# Designing a minibinder against phosphoglucomutase, one mutation at a time

The target is phosphoglucomutase from Eubacteriales, possibly only one domain of it.

Target sequence: MFVEKLNKKPSGVYIIEEEKDIVNGIWEGFLDHDNVNHQSISIYTEPKFTGEKVDNYFISTPSETPWKTHLKVFSKSEKIYIVYETTGDQVEAEDINSINQRFDDYRENGVIDGGYFIRDGDM

Starting binder sequence: MSALEKFKELLKQKGLSVDEAWDALLEIIQEAKQNGGDSEEQEKEIEEAIEEFRRVARKEKKQ

Folding the sequences together gives this model.
């Protein structure tokens, strides 16, 4: 499943909830989206602010990609639910290149890629 | 009427599901962040809205 990028909002925030699996008492990784408000991060053992609050976690940000947020979370639960605010994702060169490639594919292929042409005179 | 007061009134409605209350909570947080930035008063109102939601969600689980 693709994680769709979030357009930056000129004002306001997106509110995101991510489900993560705890393995050997730990989940460690990056949040799916960029520009996270670290003070907004709330972690619970059940979705939508329910269950028990998880307070034992550490936040870090790589110096070379300061828009990314890394978490290391400790919990006895099998799953955690991380809720946070973001103003939207950072546009990277790879994103631009992906858009150009998709547009080029669409322009050259139309709807033919399904092995059936549905443009004029659908028969 | 303030966003918090509108939310509290919404929560009094009979038949409101937890999912509907969650969606309303998210709208209130998003509206507050769009209109007022990060004022101390707005953060307090958001925290109160979250606690009201949790109170409702806890009731639904016990019933």
């Amino acid at each position: 499943m693709f994680v769709e990028k979030l357009n930056k909002k000129p004002s306001g925030v997106y509110i995101i909830e991510e489900e993560k699996d705890i393995v050997n008492g730990i989940w460690e990784g990056f949040l799916d989206h960029d520009n996270v408000n670290h003070q907004s991060i709330s972690i619970y053992t059940e979705p939508k602010f329910t269950g028990e609050k998880v307070d034992n976690y550490f936040i870090s940000t790589p110096s070379e990609t300061p828009w990314k947020t890394h978490l290391k979370v400790f919990s006895k639960s099998e799953k955690i639910y991380i809720v946070y605010e973001t103003t939207g994702d950072q546009v990277e060169a790879e994103d631009i290149n992906s858009i150009n490639q998709r547009f080029d594919d669409y322009r050259e292929n139309g709807v033919i890629d399904g092995g059936y042409f549905i443009r004029d005179g659908d028969m | 009427m303030s966003a918090l007061e509108k939310f509290k009134e919404l929560l009094k409605q009979k038949g409101l599901s937890v999912d509907e209350a969650w969606d309303a909570l998210l709208e209130i947080i998003q509206e507050a962040k769009q209109n007022g930035g990060d004022s101390e008063e707005q953060e307090k109102e958001i925290e109160e809205a979250i606690e009201e939601f949790r109170r409702v969600a806890r009731k639904e689980k016990k019933q």

Every structure and every binding outcome below is a computer prediction made from models of the two proteins together, not a laboratory measurement.

## I29L

Problem: I29 sits in the binder's helix 2 and rests against the target's I15, one greasy side chain on another. Leucine is just as greasy and the same size, but branches differently. Does I29L serve equally well?

Solution: No, this design is predicted to bind more weakly than the starting design, which stays the best so far. The model doesn't place L29 with confidence, so its contacts can't be read. Since size and greasiness are matched, the side chain's shape may be what matters here.

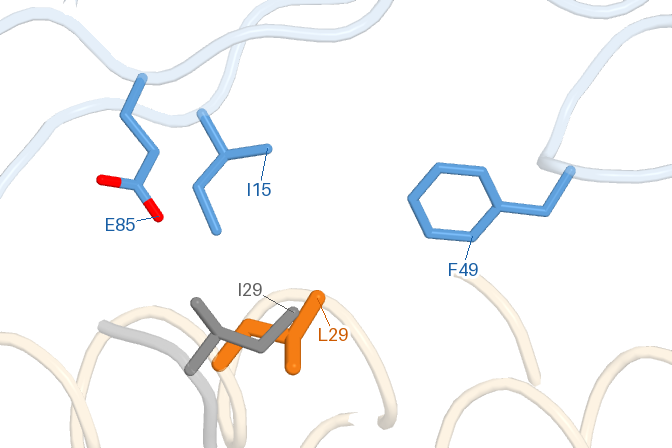
I29L on the binder, with the old side chain gray, the new one orange and the target's I15, F49 and E85 blue. The close-ups each come from a single predicted structure, whose polar contacts are dashed; the text counts only contacts that most of the models share.

## Q34R

Problem: Further along helix 2, the binder's Q34 makes only slight contact with the target's S11 and G12. What does a longer, positively charged side chain do in Q34R?

Solution: Predicted binding is about the same, and the mutation is not carried forward. R34 touches S11 and G12 as lightly as Q34 did. With no charged partner among its contacts, arginine's charge probably has little to work with.

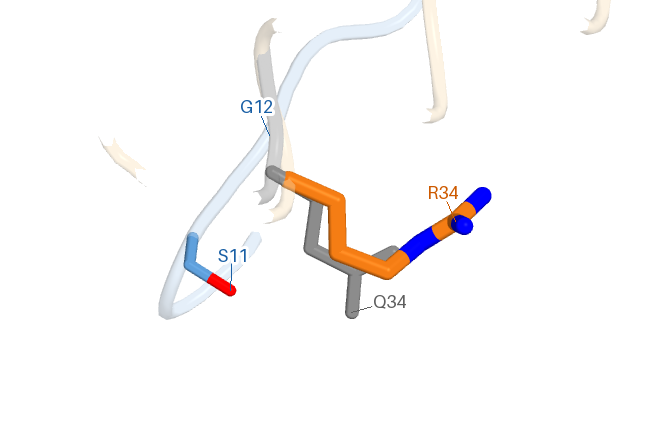
Q34R on the binder, beside the target's S11 and G12.

## K33R

Problem: The binder's K33, also in helix 2, forms a salt bridge with the target's E85 and lies against V13. Arginine carries the same positive charge on a larger head. How does K33R compare?

Solution: The modelled interface improves, and K33R joins the best design so far. R33 keeps both the salt bridge with E85 and the contact with V13, and now also reaches the target's G12. A likely reason is that the bulkier arginine covers more surface without giving up the charge pairing.

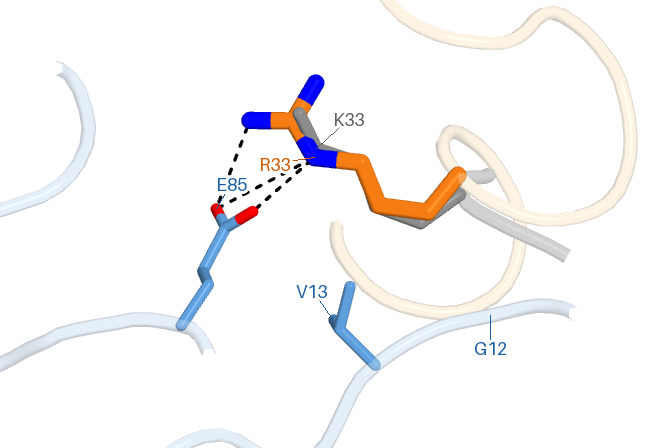
K33R on the binder, with the target's G12, V13 and E85.

## W22Q + K61Y

Problem: In helix 2, the binder's W22 lies across the target's K48 and F49. In helix 3, K61 forms a salt bridge with the target's E46 and touches T50. What happens when W22Q removes an aromatic ring and K61Y adds one in place of a charge?

Solution: The pair is predicted to diminish binding, so neither mutation is kept. Neither new side chain is placed confidently. Glutamine lacks the broad greasy surface that met F49, and tyrosine can't pair its charge with E46 because it has none. Either loss could be responsible; this design can't separate them.

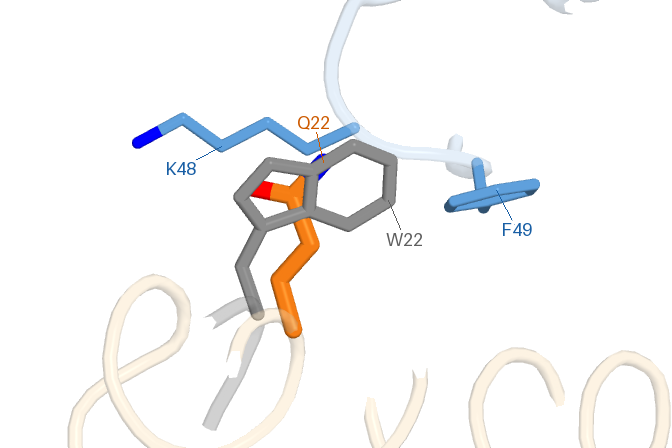
W22Q on the binder, next to the target's K48 and F49.

## D19Q + W22Q

Problem: The binder's D19 sits one helical turn before W22 and forms a salt bridge with the target's K48. D19Q removes that negative charge, while W22Q again removes the aromatic ring. Can two polar glutamines stand in?

Solution: This design is predicted to bind far more weakly, and the best design so far is unchanged. The model gives no dependable position for either glutamine. The likely cause is the combined loss of a charge facing K48 and a ring facing F49, though the share of each is unknown.

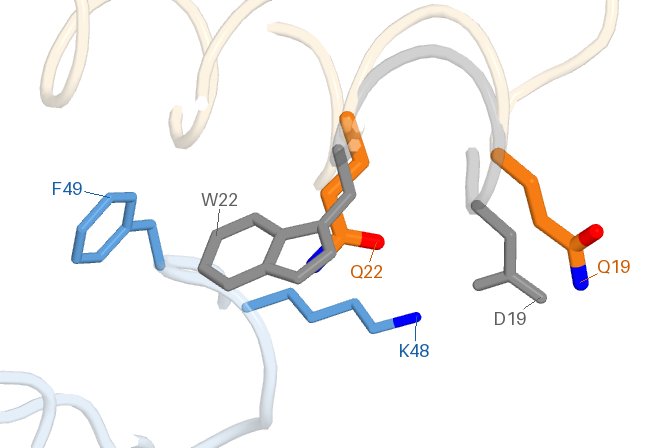
D19Q and W22Q laid onto the earlier design's pose, near the target's K48 and F49.

## D19E + R54M

Problem: D19E keeps the negative charge near the target's K48 on a longer side chain. R54M changes helix 3, where the binder's R54 rests on the target's Y44 and F49 and its side chain hydrogen-bonds to the backbone of F49 and G51. Can methionine replace that arginine?

Solution: The modelled interface deteriorates, and both mutations are dropped. Neither replacement settles into a confident position. Methionine is greasy enough to lie against F49 but can't make arginine's hydrogen bonds, which is a plausible reason, although D19E changes at the same time.

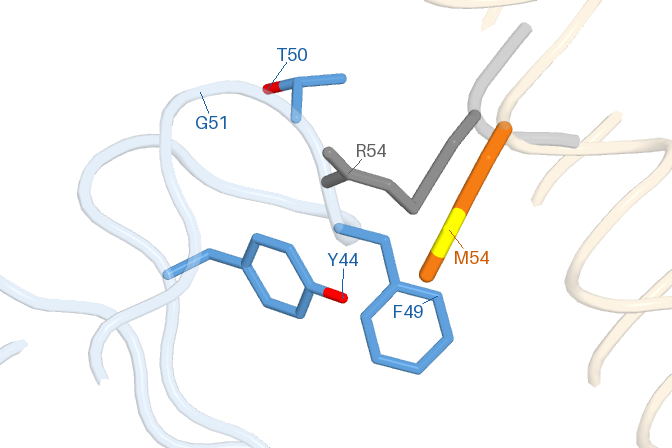
R54M on the binder, among the target's Y44, F49, G51 and T50.

## R54P + K61R

Problem: Here the binder's R54 becomes proline, while K61R keeps the positive charge that faces the target's E46. How does helix 3 cope with the two together?

Solution: Binding is predicted to be weaker, and the best design so far stands. Neither new residue has a clear modelled position. Proline offers none of arginine's side-chain hydrogen bonds and tends to disrupt helices, so R54P is the likelier culprit, but the pair doesn't prove it.

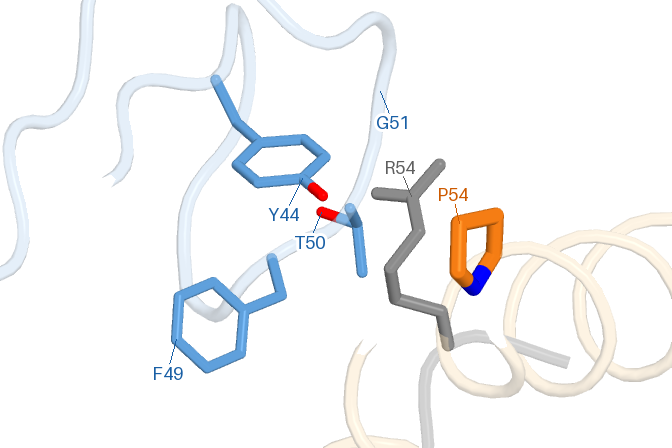
R54P on the binder, among the target's Y44, F49, G51 and T50.

## L26F

Problem: The binder's L26, in the middle of helix 2, touches the target's I15. L26F brings a larger, aromatic side chain to the same greasy neighbor. Is there use for the extra bulk?

Solution: It is predicted to diminish binding, so L26 stays. The phenylalanine has no confident position in the model. Greasiness is preserved, which suggests that the larger ring fits poorly in the space leucine occupies.

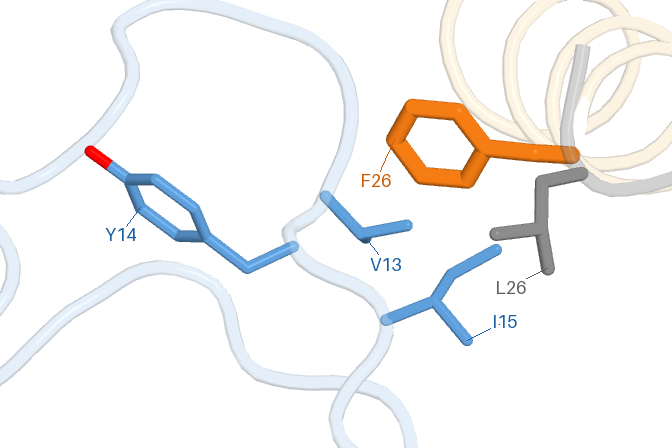
L26F on the binder, near the target's V13, Y14 and I15.

## Q30D

Problem: The binder's Q30, in helix 2, lies against the target's I15, with the positively charged K9 in the same region. What does Q30D do by swapping a neutral side chain for a shorter, negative one?

Solution: The design is predicted to bind more tightly and becomes the best so far. D30 gives up the contact with I15, but forms a salt bridge with the target's K9 and a side-chain hydrogen bond to the backbone of V13. Nearby, the binder's Q34 now rests against S11. The new charge pairing is the probable source of the gain.

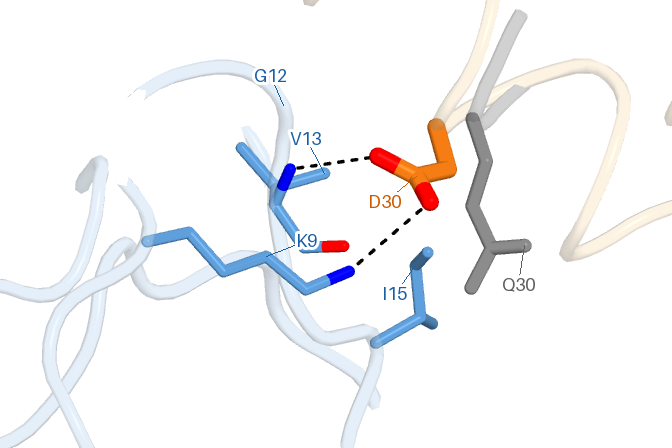
Q30D on the binder, with the target's K9, G12, V13 and I15.

## L25V + I29A

Problem: Two greasy residues of helix 2 shrink together. The binder's L25 meets the target's F49, and I29 meets I15 and E85. How much side chain do these positions need?

Solution: More than this, it seems: predicted binding is far weaker, and neither mutation is retained. The model can't position V25 or A29 with confidence. Both are smaller than the residues they replace, so lost greasy contact is a reasonable explanation, with the blame still shared between them.

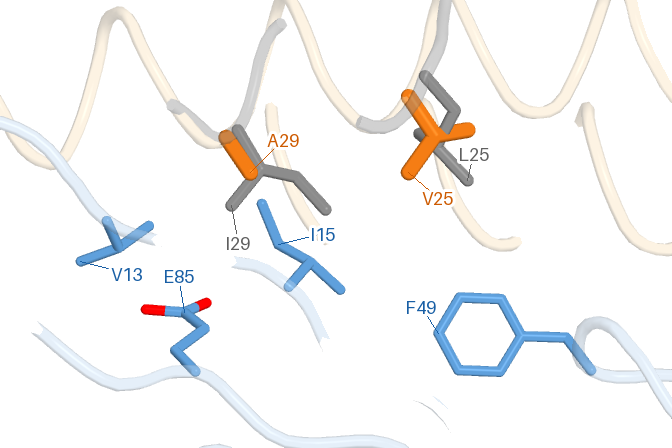
L25V and I29A laid onto the earlier design's pose, near the target's V13, I15, F49 and E85.

## Q34L

Problem: Q34 of the binder now lies against the target's S11 and G12. Q34L keeps a similar size but replaces a polar side chain with a greasy one. Does that suit this patch?

Solution: The modelled interface deteriorates, and Q34 is kept. L34 touches the same two target residues, so the contacts alone don't explain the drop. One possibility is that a greasy side chain is a poor match for polar S11 and its surroundings.

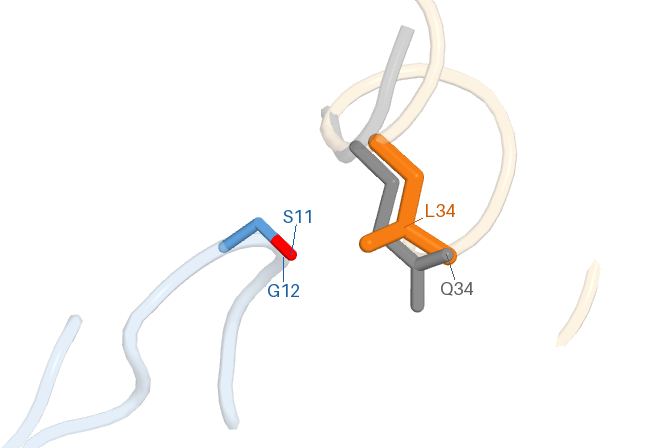
Q34L on the binder, beside the target's S11 and G12.

## W22Y + Q34R

Problem: W22Y keeps an aromatic ring over the target's K48 and F49, but a smaller one with a polar hydroxyl. Q34R returns, this time on a design that carries D30. What do they do together?

Solution: They are predicted to boost binding, and both are carried forward. Y22 still covers K48 and F49, though it loses W22's touch on V83, and R34 keeps the contacts with S11 and G12. Elsewhere, R54 gains a hydrogen bond to the backbone of G51, while F53 loses K48 and K61 loses its hydrogen bond to T50. With gains and losses mixed, the contacts don't show which mutation helps.

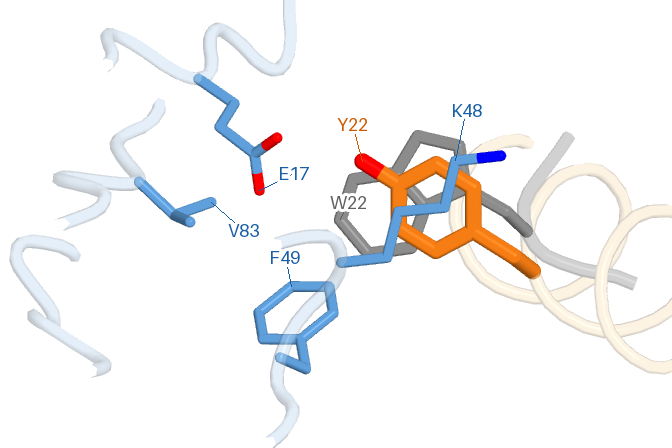
W22Y on the binder, with the target's E17, K48, F49 and V83.

## D19E

Problem: D19E is now tried by itself. The binder's D19 forms a salt bridge with the target's K48; does a longer side chain with the same charge change anything?

Solution: Predicted binding is about the same, and D19 remains in the best design so far. E19 has no steady contact with the target in the model. The retained negative charge near K48 may be enough to offset the lost close pairing.

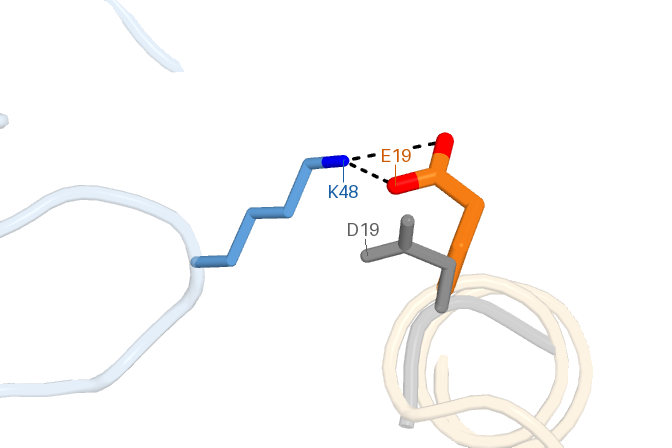
D19E on the binder, facing the target's K48.

## G37P + E43Q

Problem: The binder's G37, in the loop between helices 2 and 3, and E43, in helix 3, both lack steady target contacts. G37P makes the loop stiffer, and E43Q removes a negative charge. Can such quiet positions matter?

Solution: The modelled interface improves, and both mutations are adopted. Q43 now rests against the target's Q39, and its side chain hydrogen-bonds to that residue's backbone. P37 still touches nothing, and R33 loses its contact with G12. The new contact makes E43Q the more visible contributor, but a stiffer loop may help too.

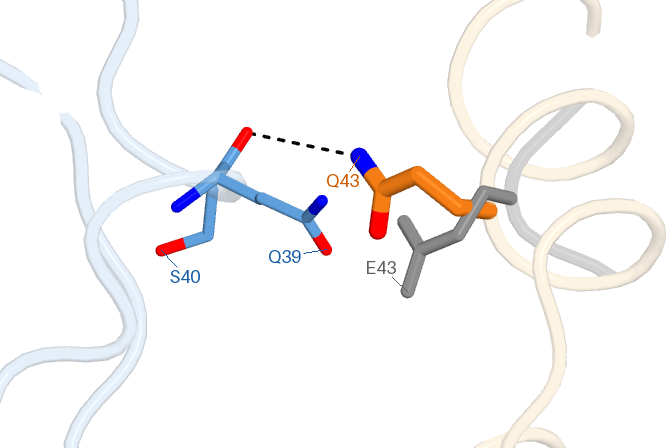
E43Q on the binder, near the target's Q39 and S40.

## I50R + E51D

Problem: In helix 3, the binder's I50 lies against the target's F49, and its neighbor E51 only brushes K53. What follows when I50R brings a positive charge and E51D shortens a negative side chain?

Solution: The design is predicted to bind far more weakly, so both are rejected. R50 still touches F49 but brings its charge close to the target's K53, which is also positive. D51 has no steady contact, and Q43 loses its hydrogen bond to Q39. Repulsion between like charges is a likely factor, though the mutations aren't tested apart.

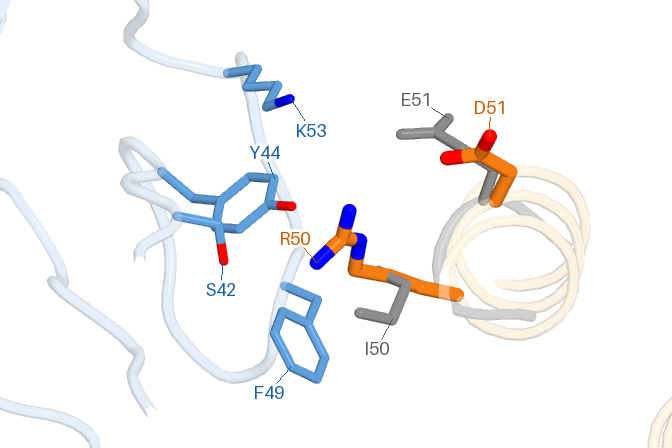
I50R and E51D on the binder, near the target's S42, Y44, F49 and K53.

## G36E + E60A

Problem: G36 is in the binder's loop and E60 is in helix 3, and neither has a steady target contact. G36E adds a negative charge, and E60A removes one. Does anything change at the interface?

Solution: The pair is predicted to bind more tightly and becomes the best design so far. Yet neither E36 nor A60 touches the target, so the contacts don't explain the gain. An effect on the binder's own fold is possible, but unproven.

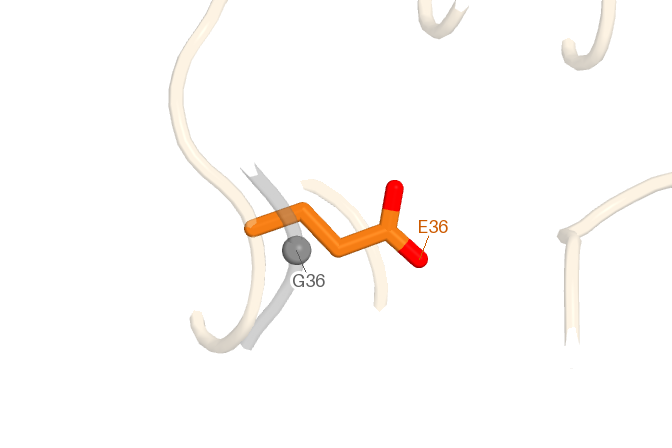
G36E on the binder, with no target residue close enough to be drawn.

## The overall best design

The best design overall is this last one, carrying W22Y, Q30D, K33R, Q34R, G36E, G37P, E43Q and E60A. It is predicted to bind far more tightly than the starting design.

Final binder sequence: MSALEKFKELLKQKGLSVDEAYDALLEIIDEARRNEPDSEEQQKEIEEAIEEFRRVARKAKKQ

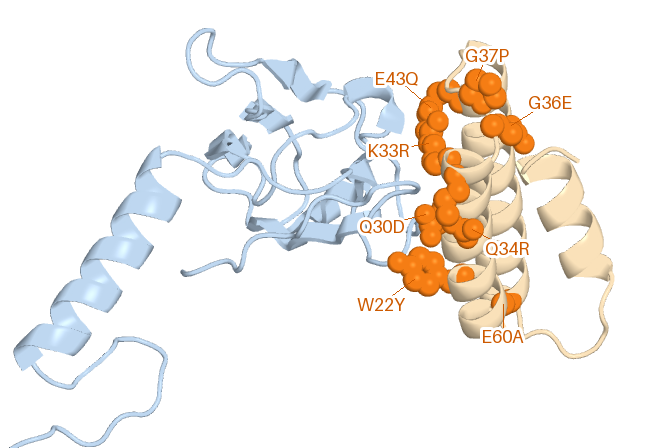
The whole modelled complex, with the target pale blue, the binder pale orange and the side chains that differ from the start as orange spheres.

## What this target wants from a binder

The predictions favor a greasy stripe along helix 2, with L25 and L26 near the target's F49 and I15, and I29 on I15. Leucine at 29 and phenylalanine at 26 each lower predicted binding on their own, so greasiness alone isn't enough. Shrinking 25 and 29 together looks worse still. Position 22 appears to want an aromatic ring over K48 and F49: both designs with glutamine there do poorly, though always alongside another mutation.

Around that stripe, charges should match. The clearest cases are D30 with the target's K9 and R33 with E85, each favored when tested alone. At 19, aspartate and glutamate come out about equal, so a negative charge near K48 seems sufficient. Position 34 tolerates arginine, but leucine is disfavored.

In helix 3, the models favor keeping R54 on Y44 and F49, a positive charge at 61 facing E46, and greasy I50 on F49. Q43 looks useful beside Q39. The evidence for these four comes from paired mutations, so it is less certain. What to avoid is a positive charge near K53, and trimmed or oversized side chains along the greasy stripe.